Side-chain swaps in a nanobody designed against UPF0102 protein FBZ88_12322

The target was UPF0102 protein FBZ88_12322 from Nitrospirillum.

Target sequence: MTRSERLARKTQKGRSGERLGRWAEAWCRLALRLKGYRVLASRCRTPAGEIDIVAARGDLLVIVEVKARPTEDLGHLAASLAQWRRLERAAGLYVAARPRLARHAVRFDLMIVRPRRWPLHRPDAWRPS

Starting nanobody, numbered sequentially along the chain: QVKLEESGGGSVQTGGSLRLTCAASGRTSGSLPMGWFRQAPGKEREFVSGIGYFGNPFGYADSVKGRFTISRDNAKNTVDLQMNSLKPEDTAIYYCAARWSSGDPRSPSSWRYWGQGTQVTVSS

The two are predicted to dock like this:
Amino acid sequence: MTRSERLARKTQKGRSGERLGRWAEAWCRLALRLKGYRVLASRCRTPAGEIDIVAARGDLLVIVEVKARPTEDLGHLAASLAQWRRLERAAGLYVAARPRLARHAVRFDLMIVRPRRWPLHRPDAWRPS
Amino acid sequence: QVKLEESGGGSVQTGGSLRLTCAASGRTSGSLPMGWFRQAPGKEREFVSGIGYFGNPFGYADSVKGRFTISRDNAKNTVDLQMNSLKPEDTAIYYCAARWSSGDPRSPSSWRYWGQGTQVTVSS
Repeated sequence: MTRSERLARKTQKGRSGERLGRWAEAWCRLALRLKGYRVLASRCRTPAGEIDIVAARGDLLVIVEVKARPTEDLGHLAASLAQWRRLERAAGLYVAARPRLARHAVRFDLMIVRPRRWPLHRPDAWRPS
Repeated sequence: QVKLEESGGGSVQTGGSLRLTCAASGRTSGSLPMGWFRQAPGKEREFVSGIGYFGNPFGYADSVKGRFTISRDNAKNTVDLQMNSLKPEDTAIYYCAARWSSGDPRSPSSWRYWGQGTQVTVSS
């Protein structure tokens, strides 16, 4: 195997991982749209961190954490309290920049994606209190 | 089932101040916007102010702008209405409300949960 072939293989592997992540989030956005949600943002960066998907349906704002897993083992799929608190801070910054969203109720959802499977959607996966 | 309890009402002279507090309890799906309405004798319930979960106000009635300030403390599950420079026209029963449904936030019909109200009386 030449140096050029090894380099191409590494580049393709990096691109494959990025495509897999993009496919996972694309499936989640499709699933949300089919449930009547409007996707407002994807991979949204804030000073408190990145939000995978921000969606809305009526006056409900939904902050979605997407987790990709190679198996159906759901025993370790819960996000940590620290991760949910980070997402809560990020959502607060997102809303602060967009005053029209202040009137929305807020829900934090988990979506779990595995290859060749429809996303598993857990609405209201975490509550602040 | 969300329960809302108002406190802080009472009587005050024109130019005075009052602070209303709404304590929320009970279980909801997600976190709700909250707000205040008021109803003077013989009049319909009118929107006073609303506040989102993250503490962003989303409106004040024109008649109270600059005099009333809404704020929220999620650690205590309370929403406050600081009422300054009170006028006799502010005399009303003040109701805390929490929003669940969509629609015009200034309309009482777009608010799901209500407190029992607290009387505010402003004398000359």

All structures and outcomes here were computed predictions, and none came from an experiment.

1. Here's the takeaway for P33V/Y53S/F54Q: predicted binding deteriorated sharply relative to the starting design, which remained the template. In that design, P33 of CDR1 lay against target R103, H104 and A105. In CDR2, Y53 hydrogen-bonded to target E88 and touched V106 and P128, while F54 covered target E88, A91, G92, V95 and V106. The mutant could not be placed reliably on the target. Trading two aromatic rings for polar groups probably gave up much nonpolar contact, but the effects of the three swaps could not be separated.

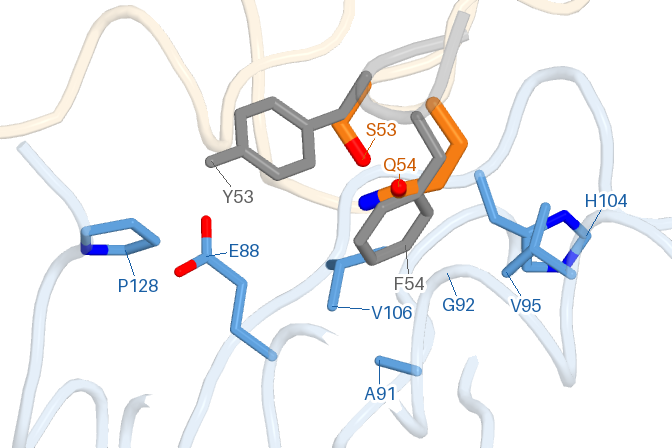
F54Q and Y53S near target E88, V95, V106 and P128, with old side chains in gray, new ones in orange and target residues in blue. In every panel, a dashed line is a polar contact in that particular model; the discussion ignores those that don't recur across predictions.

2. The F54R/S102H/P105W mutant's predicted affinity for the target decreased greatly, and the template was kept. In CDR3, S102 had only grazed target D59, and P105 had rested on target R103. The mutant had no dependable binding pose. Arginine brought a charge to the mostly nonpolar patch under F54, and both CDR3 swaps added bulk, so any of the three might have been responsible.

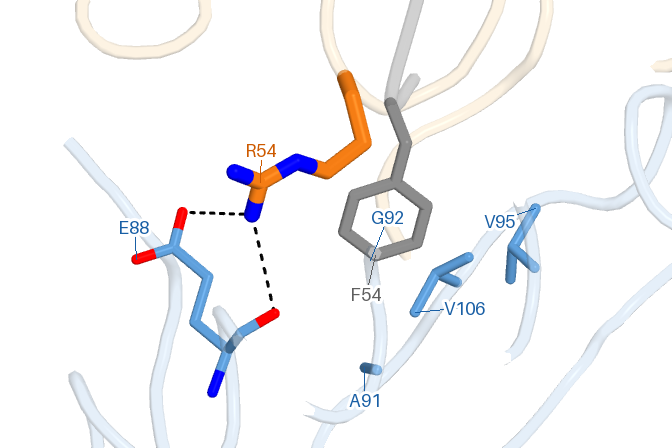
F54R beside target E88, A91, G92, V95 and V106.

3. According to the prediction, F54L made the binder far worse at holding the target, and it was discarded. This swap alone left the nanobody without a well-defined pose. Leucine is hydrophobic, so nonpolar character was evidently not enough. The flat phenyl ring probably suited the shallow helical surface at target A91 and G92 better than a smaller, branched group.

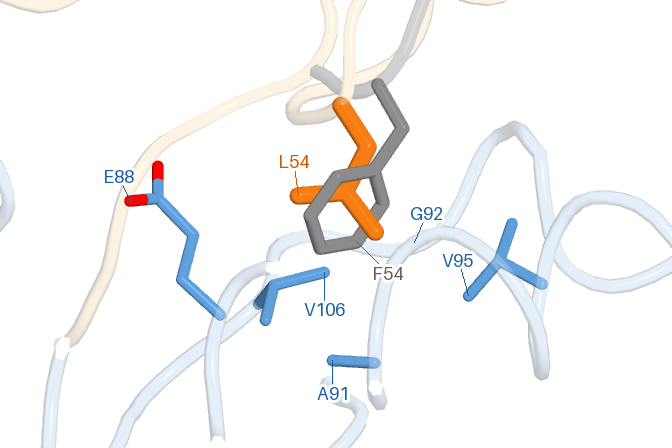
F54L beside target E88, A91, G92, V95 and V106.

4. For T28S/F58L/S102G, predicted binding improved, and this mutant became the template. In CDR1, T28 had formed a backbone hydrogen bond with target R127, which S28 only brushed. In CDR2, L58 kept the contact of F58 with target A102 but not with R103. G102 lightly touched target R103 instead of D59. Elsewhere, binder S31 packed against target V106, and framework residues N74 and A75 reached target P128 as Y53 left it. Binder R27 also no longer lay near target R127. Relief of that like-charge repulsion may have helped, although no single swap could be credited.

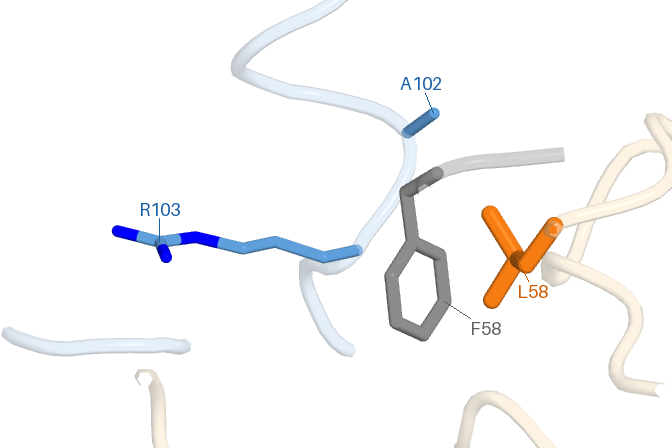
F58L beside target A102 and R103.

5. The R106Y mutant's computed affinity increased, so the swap was carried forward. Neither arginine nor tyrosine made a lasting target contact from this CDR3 position. Binder S28 gained a backbone hydrogen bond to target R127 and Y53 settled against target E88, while S31 lost its packing on target V106. The benefit was presumably indirect, perhaps from a change in loop shape or from removing a positive charge from a binder facing an arginine-rich target.

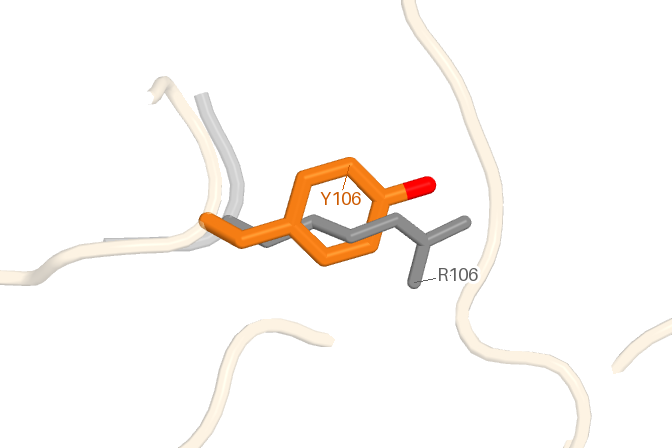
R106Y, with no target residue near enough to be shown.

6. By the prediction, S29A left the binder worse at holding the target, and serine was retained. In CDR1, S29 had been in slight contact with target L60 and R107, whereas A29 skimmed R127. The backbone hydrogen bond from binder S28 to target R127 disappeared, as did the packing of Y53 on target E88. The serine hydroxyl may have helped position the loop, even with little direct contact.

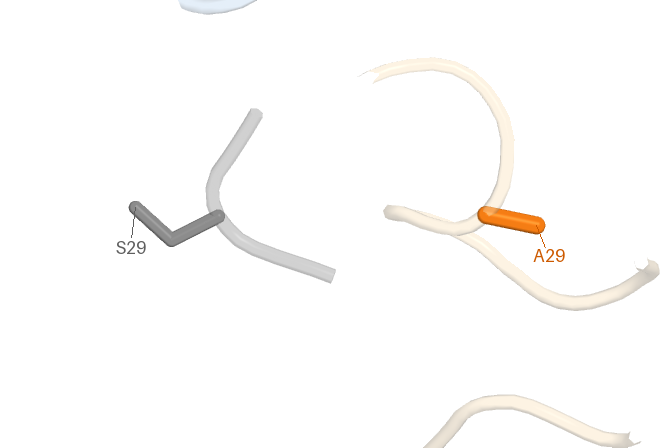
S29A, with the old binder overlaid on the new pose and no target residue within drawing range.

7. The takeaway for G52K was that predicted binding deteriorated severely, leaving the template unchanged. Both residues made only marginal contact with target A102 from CDR2, but their surroundings shifted. Binder P33 lost target A105 to L32, and L58 came away from target A102. The backbone hydrogen bond of S28 moved from target R127 to R107, while N74 formed one with R127. A long, charged side chain probably could not replace glycine without displacing the loops, and the new bonds did not compensate.

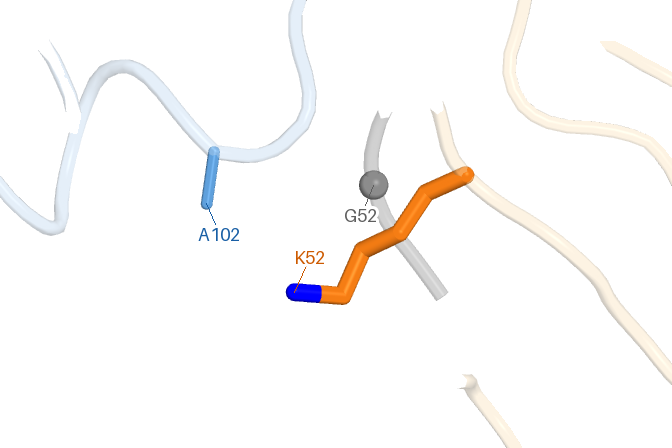
G52K beside target A102.

8. The F54M mutant's modelled affinity decreased steeply, so phenylalanine stayed. In the template, F54 lay on target A91, G92, V95 and V106, but with methionine no trustworthy pose emerged. Methionine is nonpolar and close to phenylalanine in size, yet it is flexible and has no flat face. As with leucine, the result suggested that the rigid ring itself mattered.

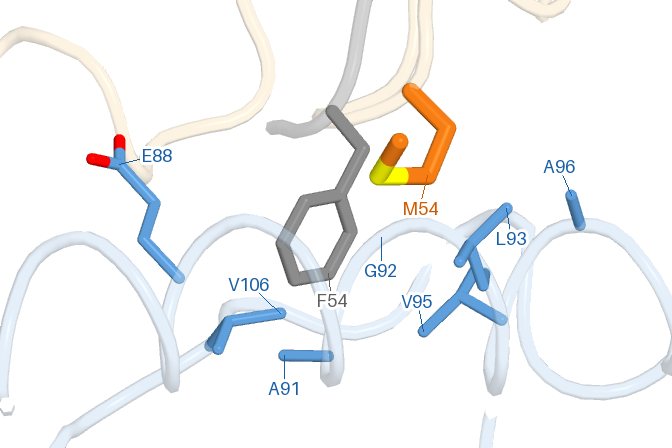
F54M among target residues including A91, G92, V95 and V106.

9. According to the prediction, L32I made the binder much worse at holding the target, and it was dropped. In CDR1, L32 had scarcely reached target A105, and I32 packed against it. However, binder P33 lost its own contact with A105, and Y53 no longer packed on target E88. Isoleucine branches next to the backbone and may have nudged the loop, gaining contact at the expense of a better-placed neighbour.

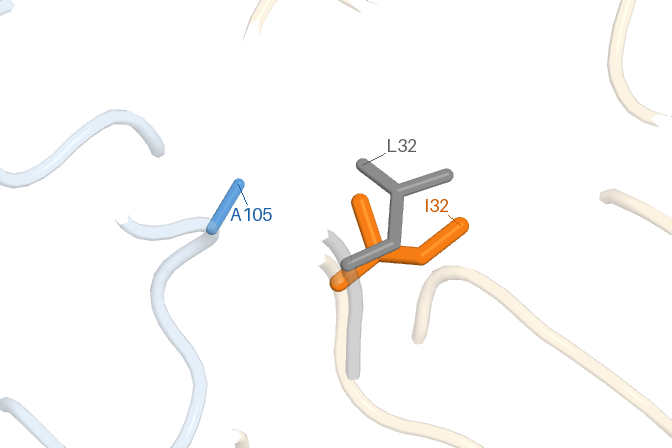
L32I beside target A105.

10. Here's the takeaway for P105A: predicted binding held about steady, and the template kept its proline. Although P105 had touched target R103 in the starting design, it had no persistent contact in this template, and neither did alanine. CDR3 apparently tolerated losing the proline ring here.

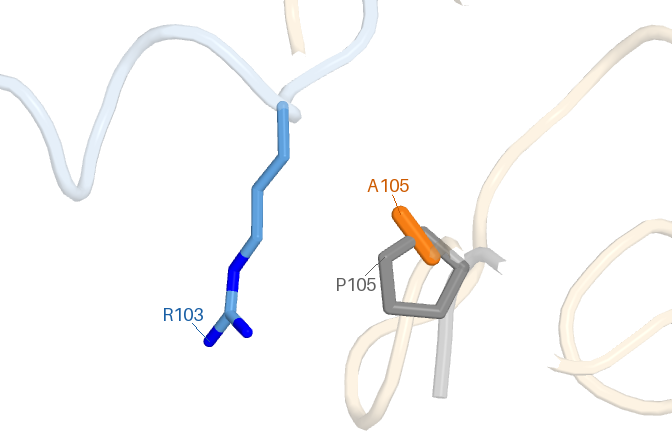
P105A near target R103.

11. The F54E mutant's expected affinity decreased drastically, and it was set aside. Once again, no reliable pose remained. Glutamate removed the ring from target A91, G92, V95 and V106, and would have placed a negative charge near target E88. That charge may have added a penalty, but uncharged replacements had also fared badly, making loss of the ring the likeliest common cause.

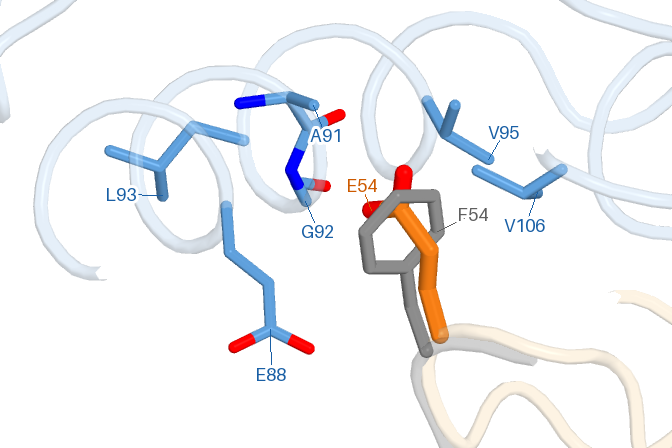
F54E overlaid on the earlier design's pose, near target E88, A91, G92, V95 and V106.

12. In the prediction, W100L made the binder better at holding the target, and it became the template. Leucine packed on target R103 from CDR3, as tryptophan had. In addition, binder S29 hydrogen-bonded to target R107, N56 met target A102, and binder G103 formed a backbone hydrogen bond with target R103. The smaller side chain probably let the loops sit closer while still covering the nonpolar stem of the arginine.

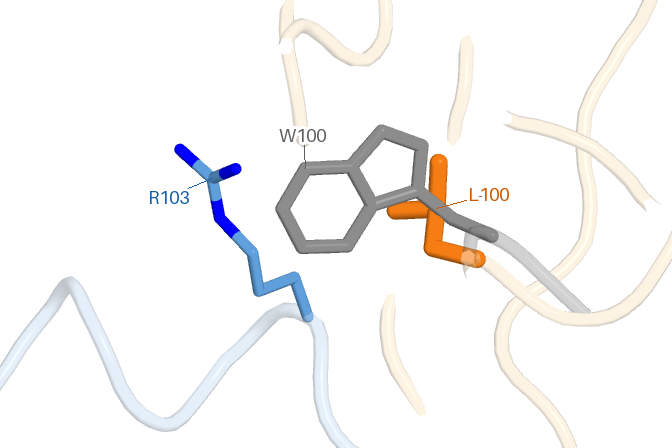
W100L beside target R103.

13. With P33L, predicted binding deteriorated markedly, so proline was kept. P33 had spanned target R103, H104 and A105, but leucine touched only R103. Binder S31 gained a hydrogen bond to the backbone of target V106, and S101 reached target D59. Against this, S29 lost its bond to target R107, A75 left target S129, and L100 left target R103. The compact proline ring seemed to fit this stretch, and to hold CDR1 in shape, in a way leucine could not.

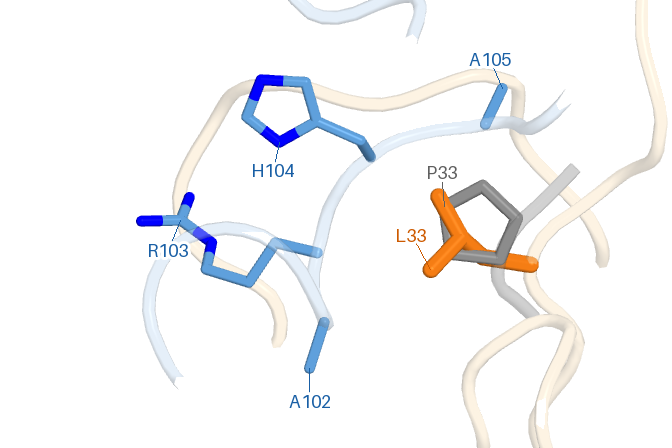
P33L beside target A102, R103, H104 and A105.

14. The P33D mutant's predicted affinity also decreased greatly, and the template stood. Aspartate might in principle have paired with target R103, but the mutant had no credible pose. Together with the leucine result, this suggested that proline's shape and backbone restraint mattered more here than a complementary charge.

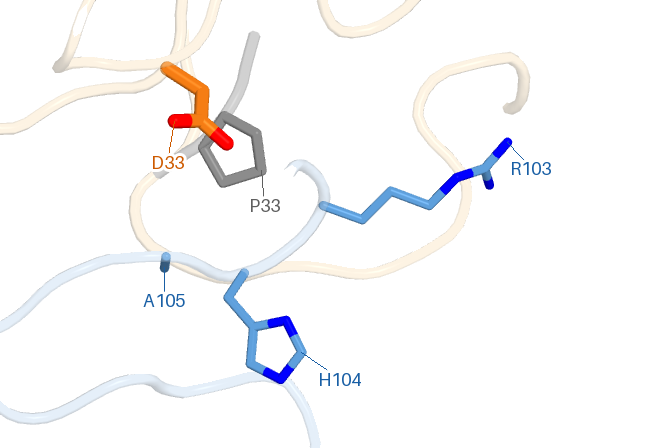
P33D beside target R103, H104 and A105.

15. According to the prediction, Y53T made the binder far worse at holding the target, and tyrosine was retained. Y53 had hydrogen-bonded to target E88 while packing on E88, V106 and F108. Threonine kept the V106 contact and bonded to the backbone of target H104 instead. Binder S29 lost its bond to target R107, and N74 and A75 came off target P128 and S129. Threonine offered a hydroxyl, but apparently lacked the reach and ring surface to bridge the target's helix and strand.

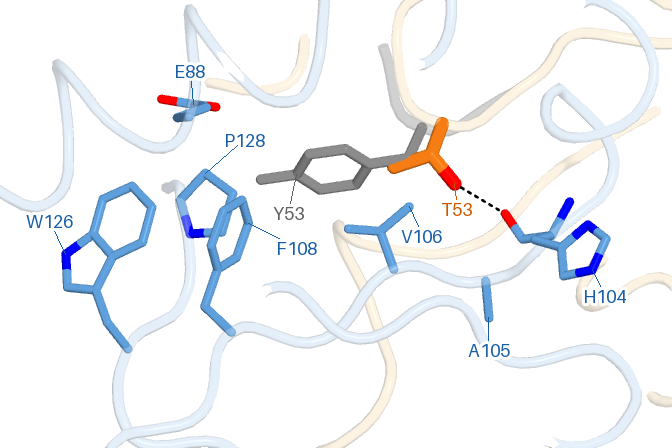
Y53T among target residues including E88, H104, V106 and F108.

16. The takeaway for Y53R/G103S/W111Y was that predicted binding deteriorated heavily, and none of the swaps was kept. No convincing pose was found. Arginine could in principle have paired with target E88, but lacked the ring that had rested on V106 and F108. In CDR3, serine may have altered the backbone through which G103 bonded to target R103, while W111 had made no stable target contact. Loss of the tyrosine was a plausible cause, though it was not isolated here.

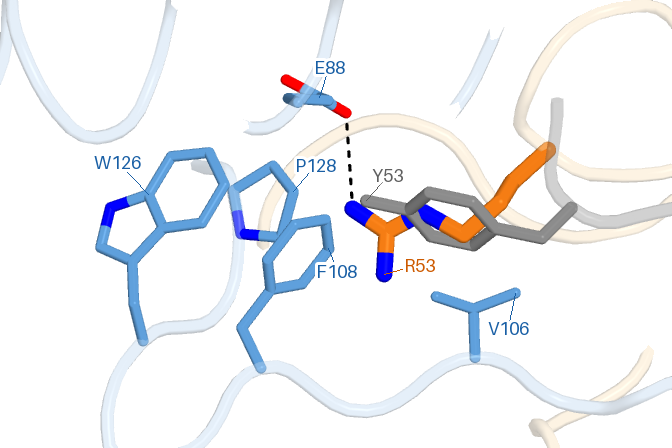
Y53R near target E88, V106, F108, W126 and P128.

The best design was the mutant from paragraph 12, carrying T28S/F58L/W100L/S102G/R106Y. It had a confidently modelled interface and was predicted to bind far better than the starting nanobody.

Final sequence: QVKLEESGGGSVQTGGSLRLTCAASGRSSGSLPMGWFRQAPGKEREFVSGIGYFGNPLGYADSVKGRFTISRDNAKNTVDLQMNSLKPEDTAIYYCAARLSGGDPYSPSSWRYWGQGTQVTVSS

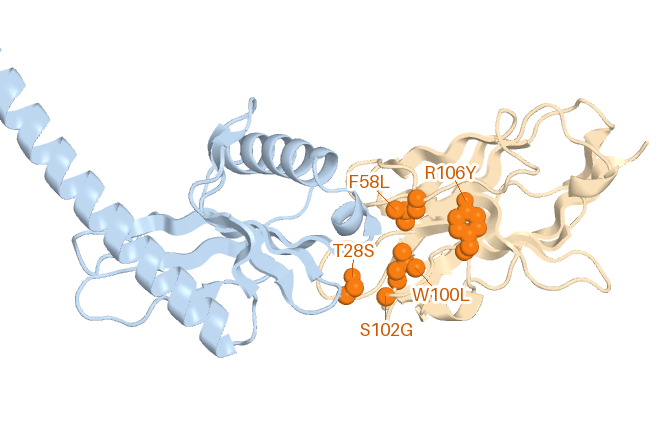
The final complex, with the target in pale blue, the binder in pale orange and side chains that differ from the start as orange spheres.

For this target, the predictions favored an interface built around three binder residues. Position 54 called for phenylalanine's flat ring over target A91, G92, V95 and V106. Position 53 called for tyrosine, with its hydroxyl on target E88 and its ring on V106 and F108. Position 33 called for a compact proline against target R103, H104 and A105.

Around this core, modest side chains were favored: leucine at 100 against target R103, and serine at 29, which bonded to target R107. Leucine at 58 and the small residues at 28 and 102 were supported only as a group, while tyrosine was preferred to arginine at 106, away from direct contact. The final model also had a salt bridge from binder R99 to target D59 and a backbone hydrogen bond from binder S31 to target V106, neither of which was tested by a swap.

The predictions argued against removing either CDR2 ring at 53 or 54, replacing P33, putting lysine in place of G52, or introducing isoleucine at 32. A new contact was of little value when it came with the loss of those already holding the loops on the target.